# Mutating an antibody Fv against a Bacillota excisionase

The target was an excisionase from Bacillota: MDNGVLAYRALLEKRKEKAPFWEKNVLTVEEAAEYTGIGRTKIRQIIMKGDCPFAVTNGVQVCVIRDKFIDYLDKQFRI

The starting Fv, numbered sequentially along each chain, was: VH: QVQLVQSGAEVKKPGESVKVSCKASGYLFDLDFHHWVRQAPGQGLEWMGWILLWQDRTQYNEKFKGRVTITADKSTSTAYMELSSLRSEDTAVYYCARSQGSIDYWGQGTTVTVSS VL: DIQMTQSPSSLSASVGDRVTITCKASQNIDDRLAWYQQKPGKAPKLLISSDNKLQSGVPSRFSGSGSGTDFTLTISSLQPEDFATYFCQQHYSTTVTFGQGTKVEIK

The two are predicted to dock like this:
């Protein structure tokens, strides 16, 4: 973790603000859509195809593991 | 539009069972948690359990363990809640609800009355 | 289970008043708290979702604050349509729990 990221996290703690979603590895479907530009419905359709490597549950919410989702997208060569 | 439409009111006697249906439309049914929540007259909201078809999982409030069964039918996008061994204190409005974290859509409610 | 305690259980207020309802969790739930409004004979309506996010179509006089264990719903200027019962709900755990409710009545 570089010094810039550490300084930013300290600022968030001082202001009692949460880290931005792009620094989190577990995202909501909405956050994943915002992060990648892929629509929420399309992400949900990918998850529903079964045996999805990047989808998990957190509490009562289906979430996306960011690093695994990015890996999935890289392998798909999508247009 | 997201809609949850529940089956009609039921009148039951103690010891019987009731099964309430909840037909969903307007969204991908499998990926959302479908909850059942009840409310006795003049009382607060009481969570009963949920089903998630995507992972074929259910979870129940321990209070109702052994008496409640939550199921769903993907082909009809319908969730069901069955409550057995009914007692007078089970008189309530029963809601189905959908969540993606927070519960964002509720059915209209199904009144179940348990009386002798 | 995570217990959610609301205060007060009821309150009386006049149109135009600022109303504050609190909700306390028995353990840290991060920002995973929702607020609902319920009118008699109706299903609850989601007002505020995780991280105090105001839902689309909900008037801006409603706001949420807090994180961790202590949360607040504020109505900045109470309107006639705001007389209802309000519930908090945590979705941090797989076992969902609600607060007992706060009834807001006309004075």
């Amino acid at each position: 973790m570089d010094n810039g990221v550490l300084a930013y996290r300290a600022l968030l703690e001082k202001r009692k603000e949460k880290a931005p979603f792009w620094e989190k590895n577990v995202l909501t479907v909405e956050e994943a859509a915002e992060y990648t530009g892929i629509g929420r419905t399309k992400i949900r359709q990918i998850i529903m195809k079964g045996d999805c490597p990047f989808a998990v549950t957190n509490g009562v919410q289906v979430c996306v593991i960011r690093d695994k989702f990015i890996d999935y997208l890289d392998k798909q060569f999508r247009i | 539009q997201v809609q949850l439409v529940q089956s009609g009111a039921e009148v039951k006697k103690p010891g019987e069972s009731v099964k309430v249906s909840c037909k969903a439309s307007g969204y991908l049914f499998d990926l959302d948690f479908h909850h059942w929540v009840r409310q006795a007259p003049g009382q607060g909201l009481e969570w009963m359990g949920w089903i998630l078809l995507w992972q074929d999982r259910t979870q129940y409030n321990e209070k109702f363990k052994g008496r409640v069964t939550i199921t769903a039918d993907k082909s009809t996008s319908t969730a069901y809640m069955e409550l057995s061994s009914l007692r007078s204190e089970d008189t309530a409005v029963y809601y189905c609800a959908r969540s993606q974290g927070s519960i964002d859509y509720w059915g209209q409610g199904t009144t179940v009355t348990v009386s002798s | 289970d995570i217990q959610m305690t609301q205060s007060p259980s009821s309150l009386s207020a006049s149109v135009g008043d600022r109303v504050t309802i609190t909700c306390k969790a028995s353990q840290n739930i991060d920002d995973r708290l929702a607020w609902y409004q319920q009118k008699p004979g109706k299903a609850p309506k989601l007002l505020i979702s995780s991280d105090n996010k105001l839902q689309s179509g909900v008037p801006s006089r409603f706001s949420g604050s807090g994180s961790g264990t202590d949360f607040t719903l504020t109505i900045s200027s109470l309107q006639p349509e705001d007389f209802a019962t309000y519930f908090c709900q945590q979705h941090y755990s797989t076992t969902v729990t609600f607060g007992q409710g706060t009834k807001v009545e006309i004075k």

All structures and binding effects here were computed, and none was measured.

## Heavy D30E + heavy Q100E + light D31A

Heavy D30E + heavy Q100E + light D31A appeared beneficial to predicted binding, and this variant became the current lead. In CDR-H3, Q100 had hydrogen-bonded to target R44, whereas the negatively charged E100 formed salt bridges with both R40 and R44. Heavy E30, in CDR-H1, still rested against target M48. In CDR-L1, A31 gave up the aspartate's salt bridge to target K18 and only grazed E17 and K18. The new charge pairing plausibly helped, though the mutations were not tested separately.

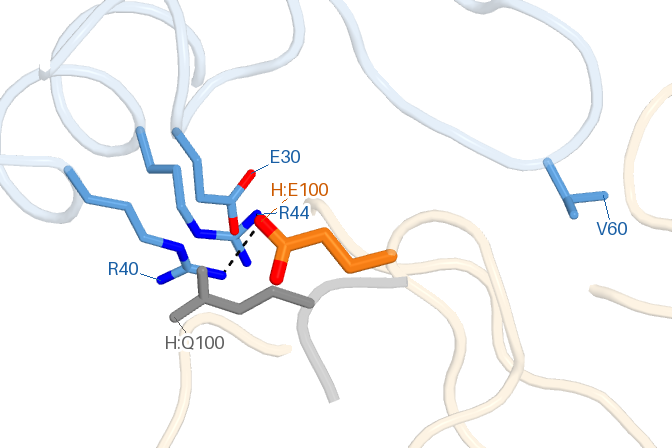
Heavy Q100E is shown with the old side chain in gray, the new one in orange, and target E30, R40, R44 and V60 in blue. Each close-up shows one of several predicted models, with close polar atoms joined by dashes; only those that persist from model to model count as bonds in the text.

## Light R32K + light S93G

For this binder, light R32K + light S93G helped predicted binding, and both were carried forward. In CDR-L1, K32 kept the arginine's salt bridge to target E17 but let go of N58. Light D30 gained packing on target K16 and a hydrogen bond to the E17 backbone, while light S50 also hydrogen-bonded to E17. In CDR-L3, G93 only brushed target G59 and V60, as serine had. The benefit may have come from a closer fit around the helix carrying E17.

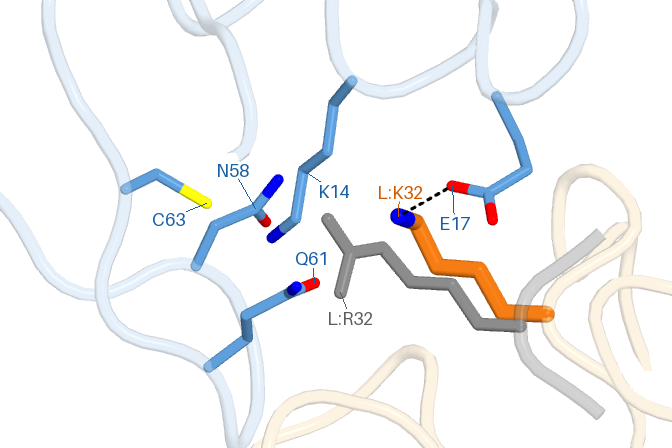
Light R32K is shown with target K14, E17, N58, Q61 and C63.

## Light G93Y

Due to light G93Y, the predicted interaction was undermined, and the current lead stayed. Tyrosine made no more contact with target G59 and V60 than glycine had. Meanwhile, light K32 lost its salt bridge to target E17, and light V96 came away from V60. The bulky ring may have displaced its neighbors without offering anything in return.

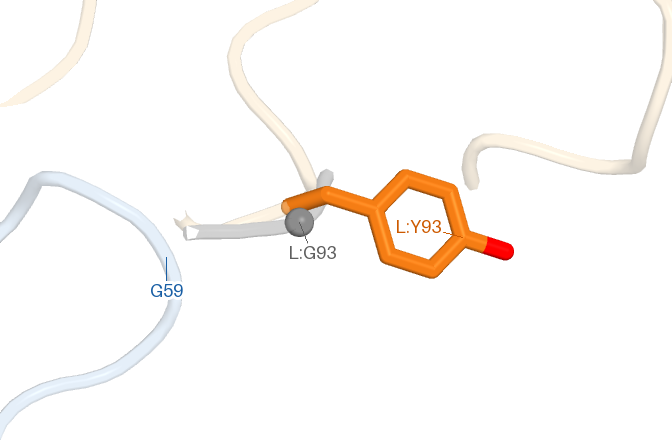
Light G93Y is shown with target G59.

## Heavy L31E + light N28H

Heavy L31E + light N28H appeared highly detrimental to predicted binding and was dropped. No reliable complex could be modelled. Heavy L31, in CDR-H1, had nestled against R44, I47 and M48 on a target helix, while light N28, in CDR-L1, had made no lasting contact. Placing a charge against that largely nonpolar patch was the likelier problem, though H28 may have contributed.

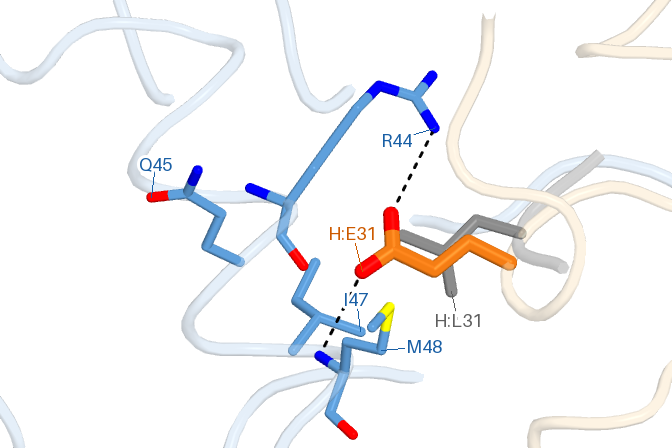
Heavy L31E is shown with target R44, Q45, I47 and M48.

## Light N28T

For this binder, light N28T hindered predicted binding and was not kept. Neither asparagine nor threonine touched the target consistently. However, nearby light D30 lost its packing on target K16 and its hydrogen bond to the E17 backbone, suggesting that position 28 acted indirectly by shaping CDR-L1.

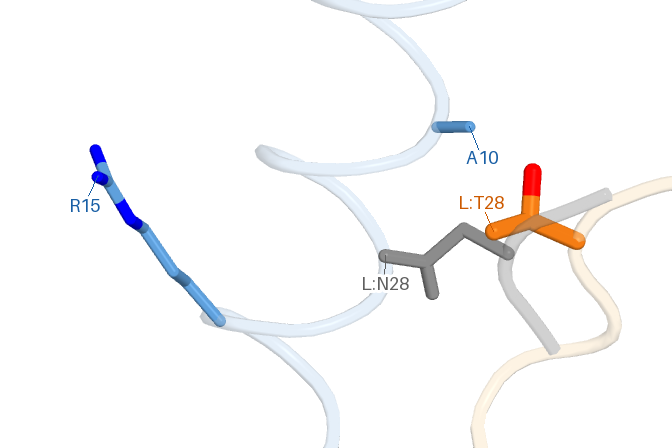
Light N28T is shown with target A10 and R15.

## Heavy L52F + heavy G101R

Due to heavy L52F + heavy G101R, the predicted interaction was severely undermined, so the current lead stood. In CDR-H2, F52 packed against target T57 and V62, which leucine had scarcely reached. Yet heavy F33 and W54 both lost contact with T57, possibly through crowding. In CDR-H3, R101 lay against target Q61, but glycine's backbone-to-backbone hydrogen bond with V60 was gone. Either mutation could have been costly.

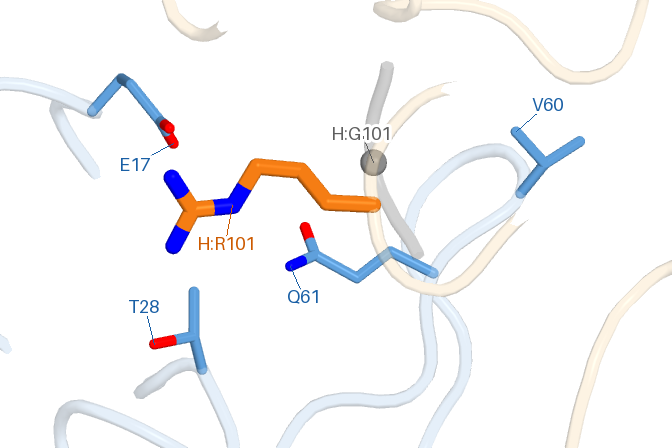
Heavy G101R is shown with target E17, T28, V60 and Q61.

## Heavy G101Q

Heavy G101Q appeared detrimental to predicted binding and was set aside. Like arginine, glutamine traded the backbone hydrogen bond to target V60 for packing on Q61, and light V96 also slipped off V60. Since even an uncharged replacement did this alone, glycine's lack of a side chain probably allowed the backbones to meet.

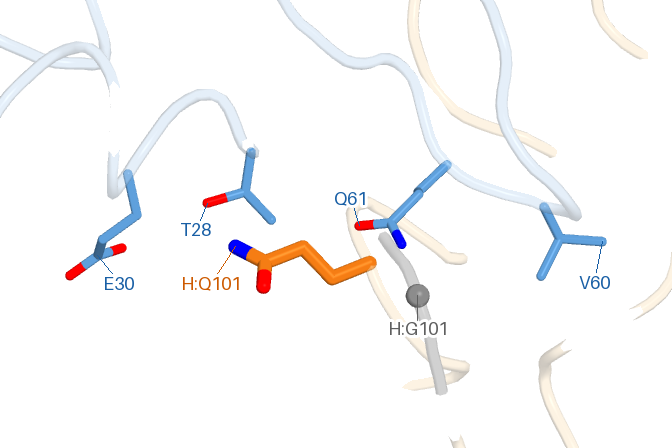
Heavy G101Q is shown with target T28, E30, V60 and Q61.

## Heavy L28F + heavy L31V + light D51E

For this binder, heavy L28F + heavy L31V + light D51E greatly hindered predicted binding, and none was retained. In CDR-H1, F28 still lay against target R44, and V31 against R44, I47 and M48. In CDR-L2, however, E51 did not keep the aspartate's salt bridge to target K18, perhaps because its extra length misplaced the charge. Heavy E100 also lost target R40, and light D30 loosened its hold on K16 and E17. The blame could not be assigned to one mutation.

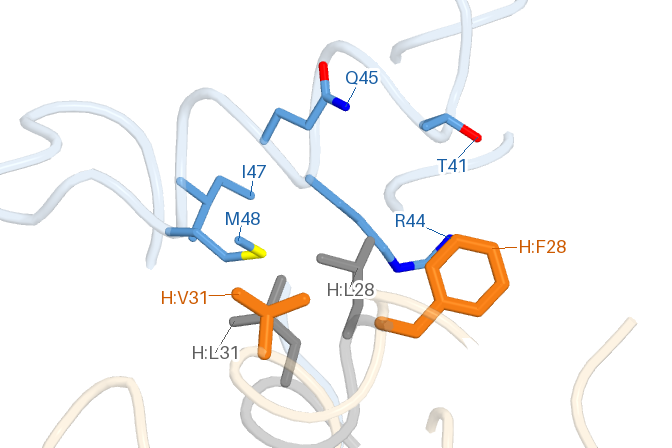
Heavy L31V and heavy L28F are shown with target T41, R44, Q45, I47 and M48.

## Heavy L52W + light D30F + light V96T

Due to heavy L52W + light D30F + light V96T, the predicted interaction was badly undermined, and the variant was discarded. Its position on the target was uncertain, so only the old contacts offered clues. Light D30 had lain along target K14 to E17, hydrogen-bonding to the backbone in a way that a phenyl ring cannot. Light V96, in CDR-L3, had given target V60 a nonpolar partner, which threonine would make more polar. Tryptophan at heavy 52 may also have been too large.

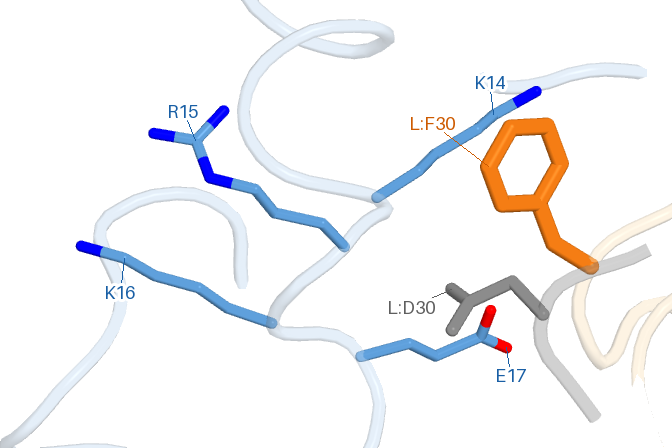
Light D30F is shown with target K14, R15, K16 and E17.

## Heavy L28I + light K32R + light Y92N

Heavy L28I + light K32R + light Y92N appeared strongly detrimental to predicted binding, leaving the current lead in place. Heavy I28 kept target R44 and added M48, while light N92, in CDR-L3, lost the tyrosine's faint contact with G59. Light R32 retained the salt bridge to target E17, but the hydrogen bonds from light D30 and S50 to that residue disappeared. Those bonds had arrived in the variant that introduced K32, hinting that lysine fitted better, although this swap was never made alone.

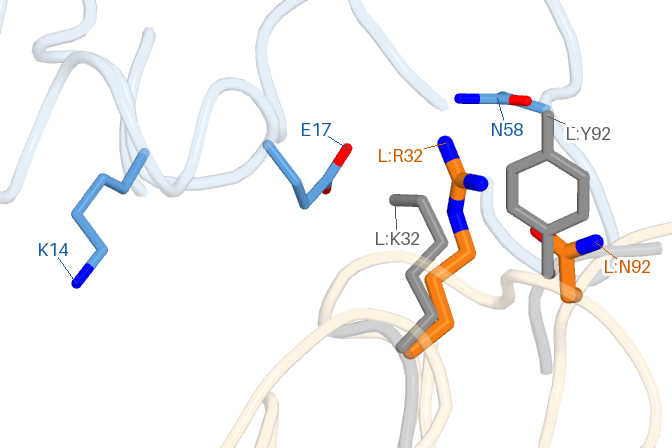
Light K32R and light Y92N are shown with target K14, E17 and N58.

## Heavy F33S

For this binder, heavy F33S sharply hindered predicted binding and was rejected. The CDR-H1 phenylalanine had packed against target T57, V60 and Q61, where a loop joins two strands. Serine offered a hydrogen bond to the V60 backbone instead, but heavy S99 and G101 lost theirs, and light V96 lost its packing there. The ring probably held this target loop in position for the surrounding residues.

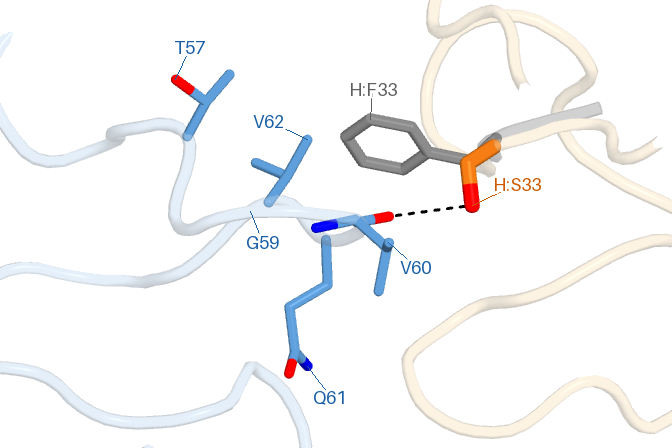
Heavy F33S is shown with target T57, G59, V60, Q61 and V62.

## Heavy F33R + light K32H

Due to heavy F33R + light K32H, the predicted interaction was heavily undermined, and neither was kept. The modelling settled on no dependable arrangement. Arginine put a flexible, charged side chain where the ring had met target V60. Histidine, shorter than lysine and mostly neutral, was unlikely to preserve the salt bridge to target E17. Both may have mattered.

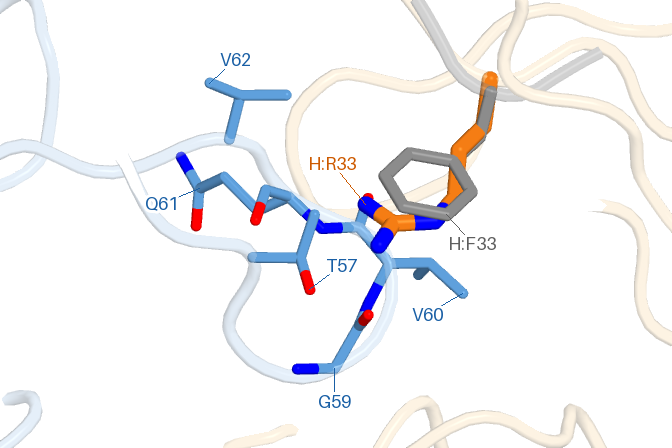
Heavy F33R, laid onto the current lead's pose, is shown with target T57, G59, V60, Q61 and V62.

## Heavy D32F

Heavy D32F appeared beneficial to predicted binding and joined the current lead. This CDR-H1 position exchanged a salt bridge with target R44 for packing against it, and aromatic rings can stack well on arginine. Heavy L28 gained contact with target Q45, and heavy R98 no longer sat close to the like-charged R44. Heavy E100 lost target R40 but still paired with R44, which may have made the aspartate's charge dispensable.

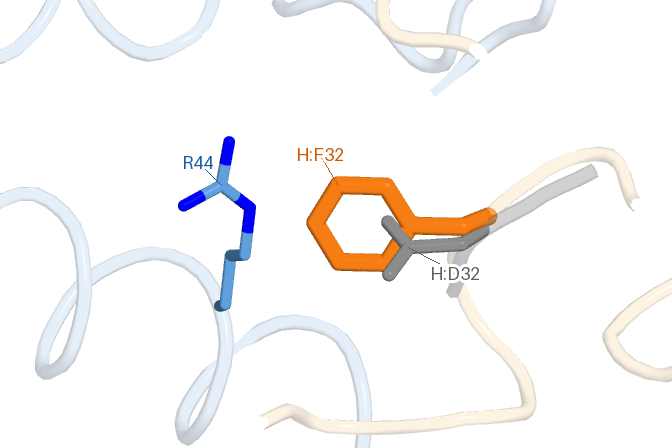
Heavy D32F is shown with target R44.

## Heavy G101E + light G93S

For this binder, heavy G101E + light G93S markedly hindered predicted binding, so both glycines stayed. Heavy E101 repeated the pattern of arginine and glutamine, touching target Q61 while forfeiting the backbone hydrogen bond to V60. Heavy W50 also lost its packing on V60. Light S93 remained at the edge of the interface, making position 101 the likelier cause.

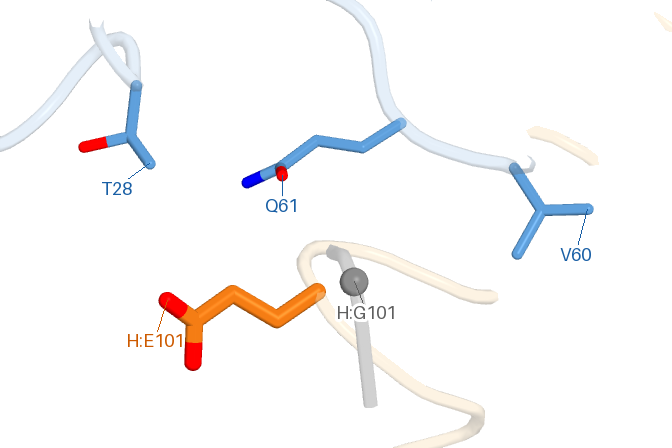
Heavy G101E is shown with target T28, V60 and Q61.

## Heavy F33L

Due to heavy F33L, the predicted interaction was deeply undermined, and phenylalanine was retained. Although leucine is also hydrophobic, it yielded no trustworthy model of the complex. Together with the serine and arginine variants, this suggested that target T57, V60 and Q61 needed the breadth of a flat ring.

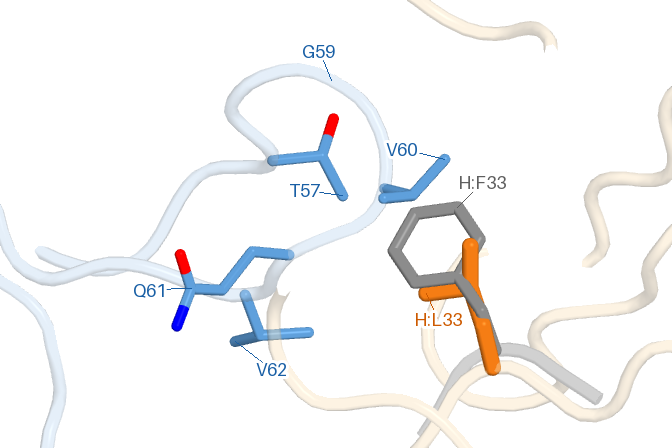
Heavy F33L is shown with target T57, G59, V60, Q61 and V62.

## Heavy R57L + light D51T

Heavy R57L + light D51T appeared detrimental to predicted binding and was not adopted. In CDR-H2, R57 had hydrogen-bonded to target T57, while light D51 had formed a salt bridge with K18. Neither replacement kept a stable contact, and light D30 again lost contacts with target K16 and E17. Removing these polar links probably explained the decline, though their shares were unknown.

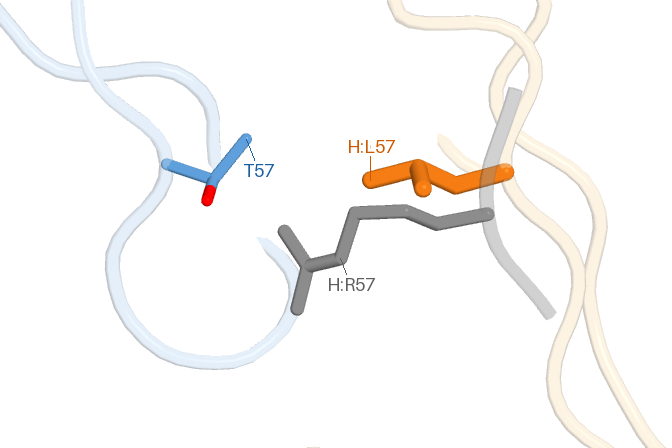
Heavy R57L is shown with target T57.

## The final design

The best design carried heavy D30E + D32F + Q100E and light D31A + R32K + S93G. It was predicted to bind far better than the starting Fv, with a confidently modelled interface.

Its sequence was: VH: QVQLVQSGAEVKKPGESVKVSCKASGYLFELFFHHWVRQAPGQGLEWMGWILLWQDRTQYNEKFKGRVTITADKSTSTAYMELSSLRSEDTAVYYCARSEGSIDYWGQGTTVTVSS VL: DIQMTQSPSSLSASVGDRVTITCKASQNIDAKLAWYQQKPGKAPKLLISSDNKLQSGVPSRFSGSGSGTDFTLTISSLQPEDFATYFCQQHYGTTVTFGQGTKVEIK

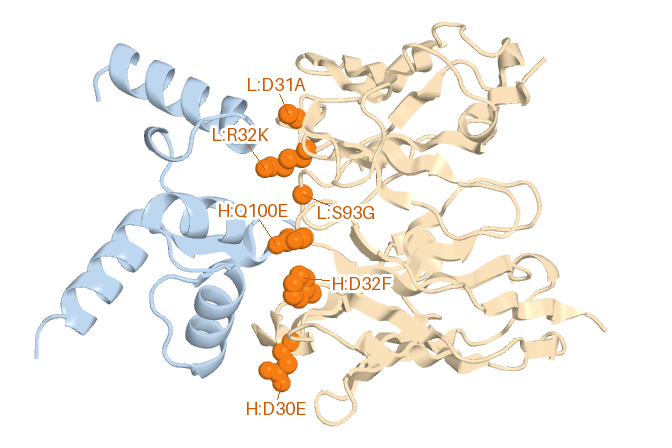
The final complex is shown with the target in pale blue, the binder in pale orange, and side chains that differ from the start as orange spheres.

## What this target wanted from a binder

Around target V60, the predictions favored an aromatic ring at heavy 33 and glycine at heavy 101, supported by heavy H35, W50 and S99. On the adjoining strands, the favored design kept heavy W54 for packing and heavy R57 for a hydrogen bond to target T57.

On the target helix bearing R44, I47 and M48, they favored nonpolar side chains at heavy 28, 31 and 32, with heavy E100 supplying the opposite charge to R44. At target K16 to K18, they favored light D30 for backbone hydrogen bonding, light K32 paired with E17, and light D51 paired with K18.

The predictions argued against replacing heavy F33, adding a side chain at heavy 101, or putting tyrosine at light 93. Less certainly, because other mutations came along, they disfavored a charge at heavy 31 and large rings at heavy 52. They also favored keeping light N28, which seemed to matter without steadily touching the target.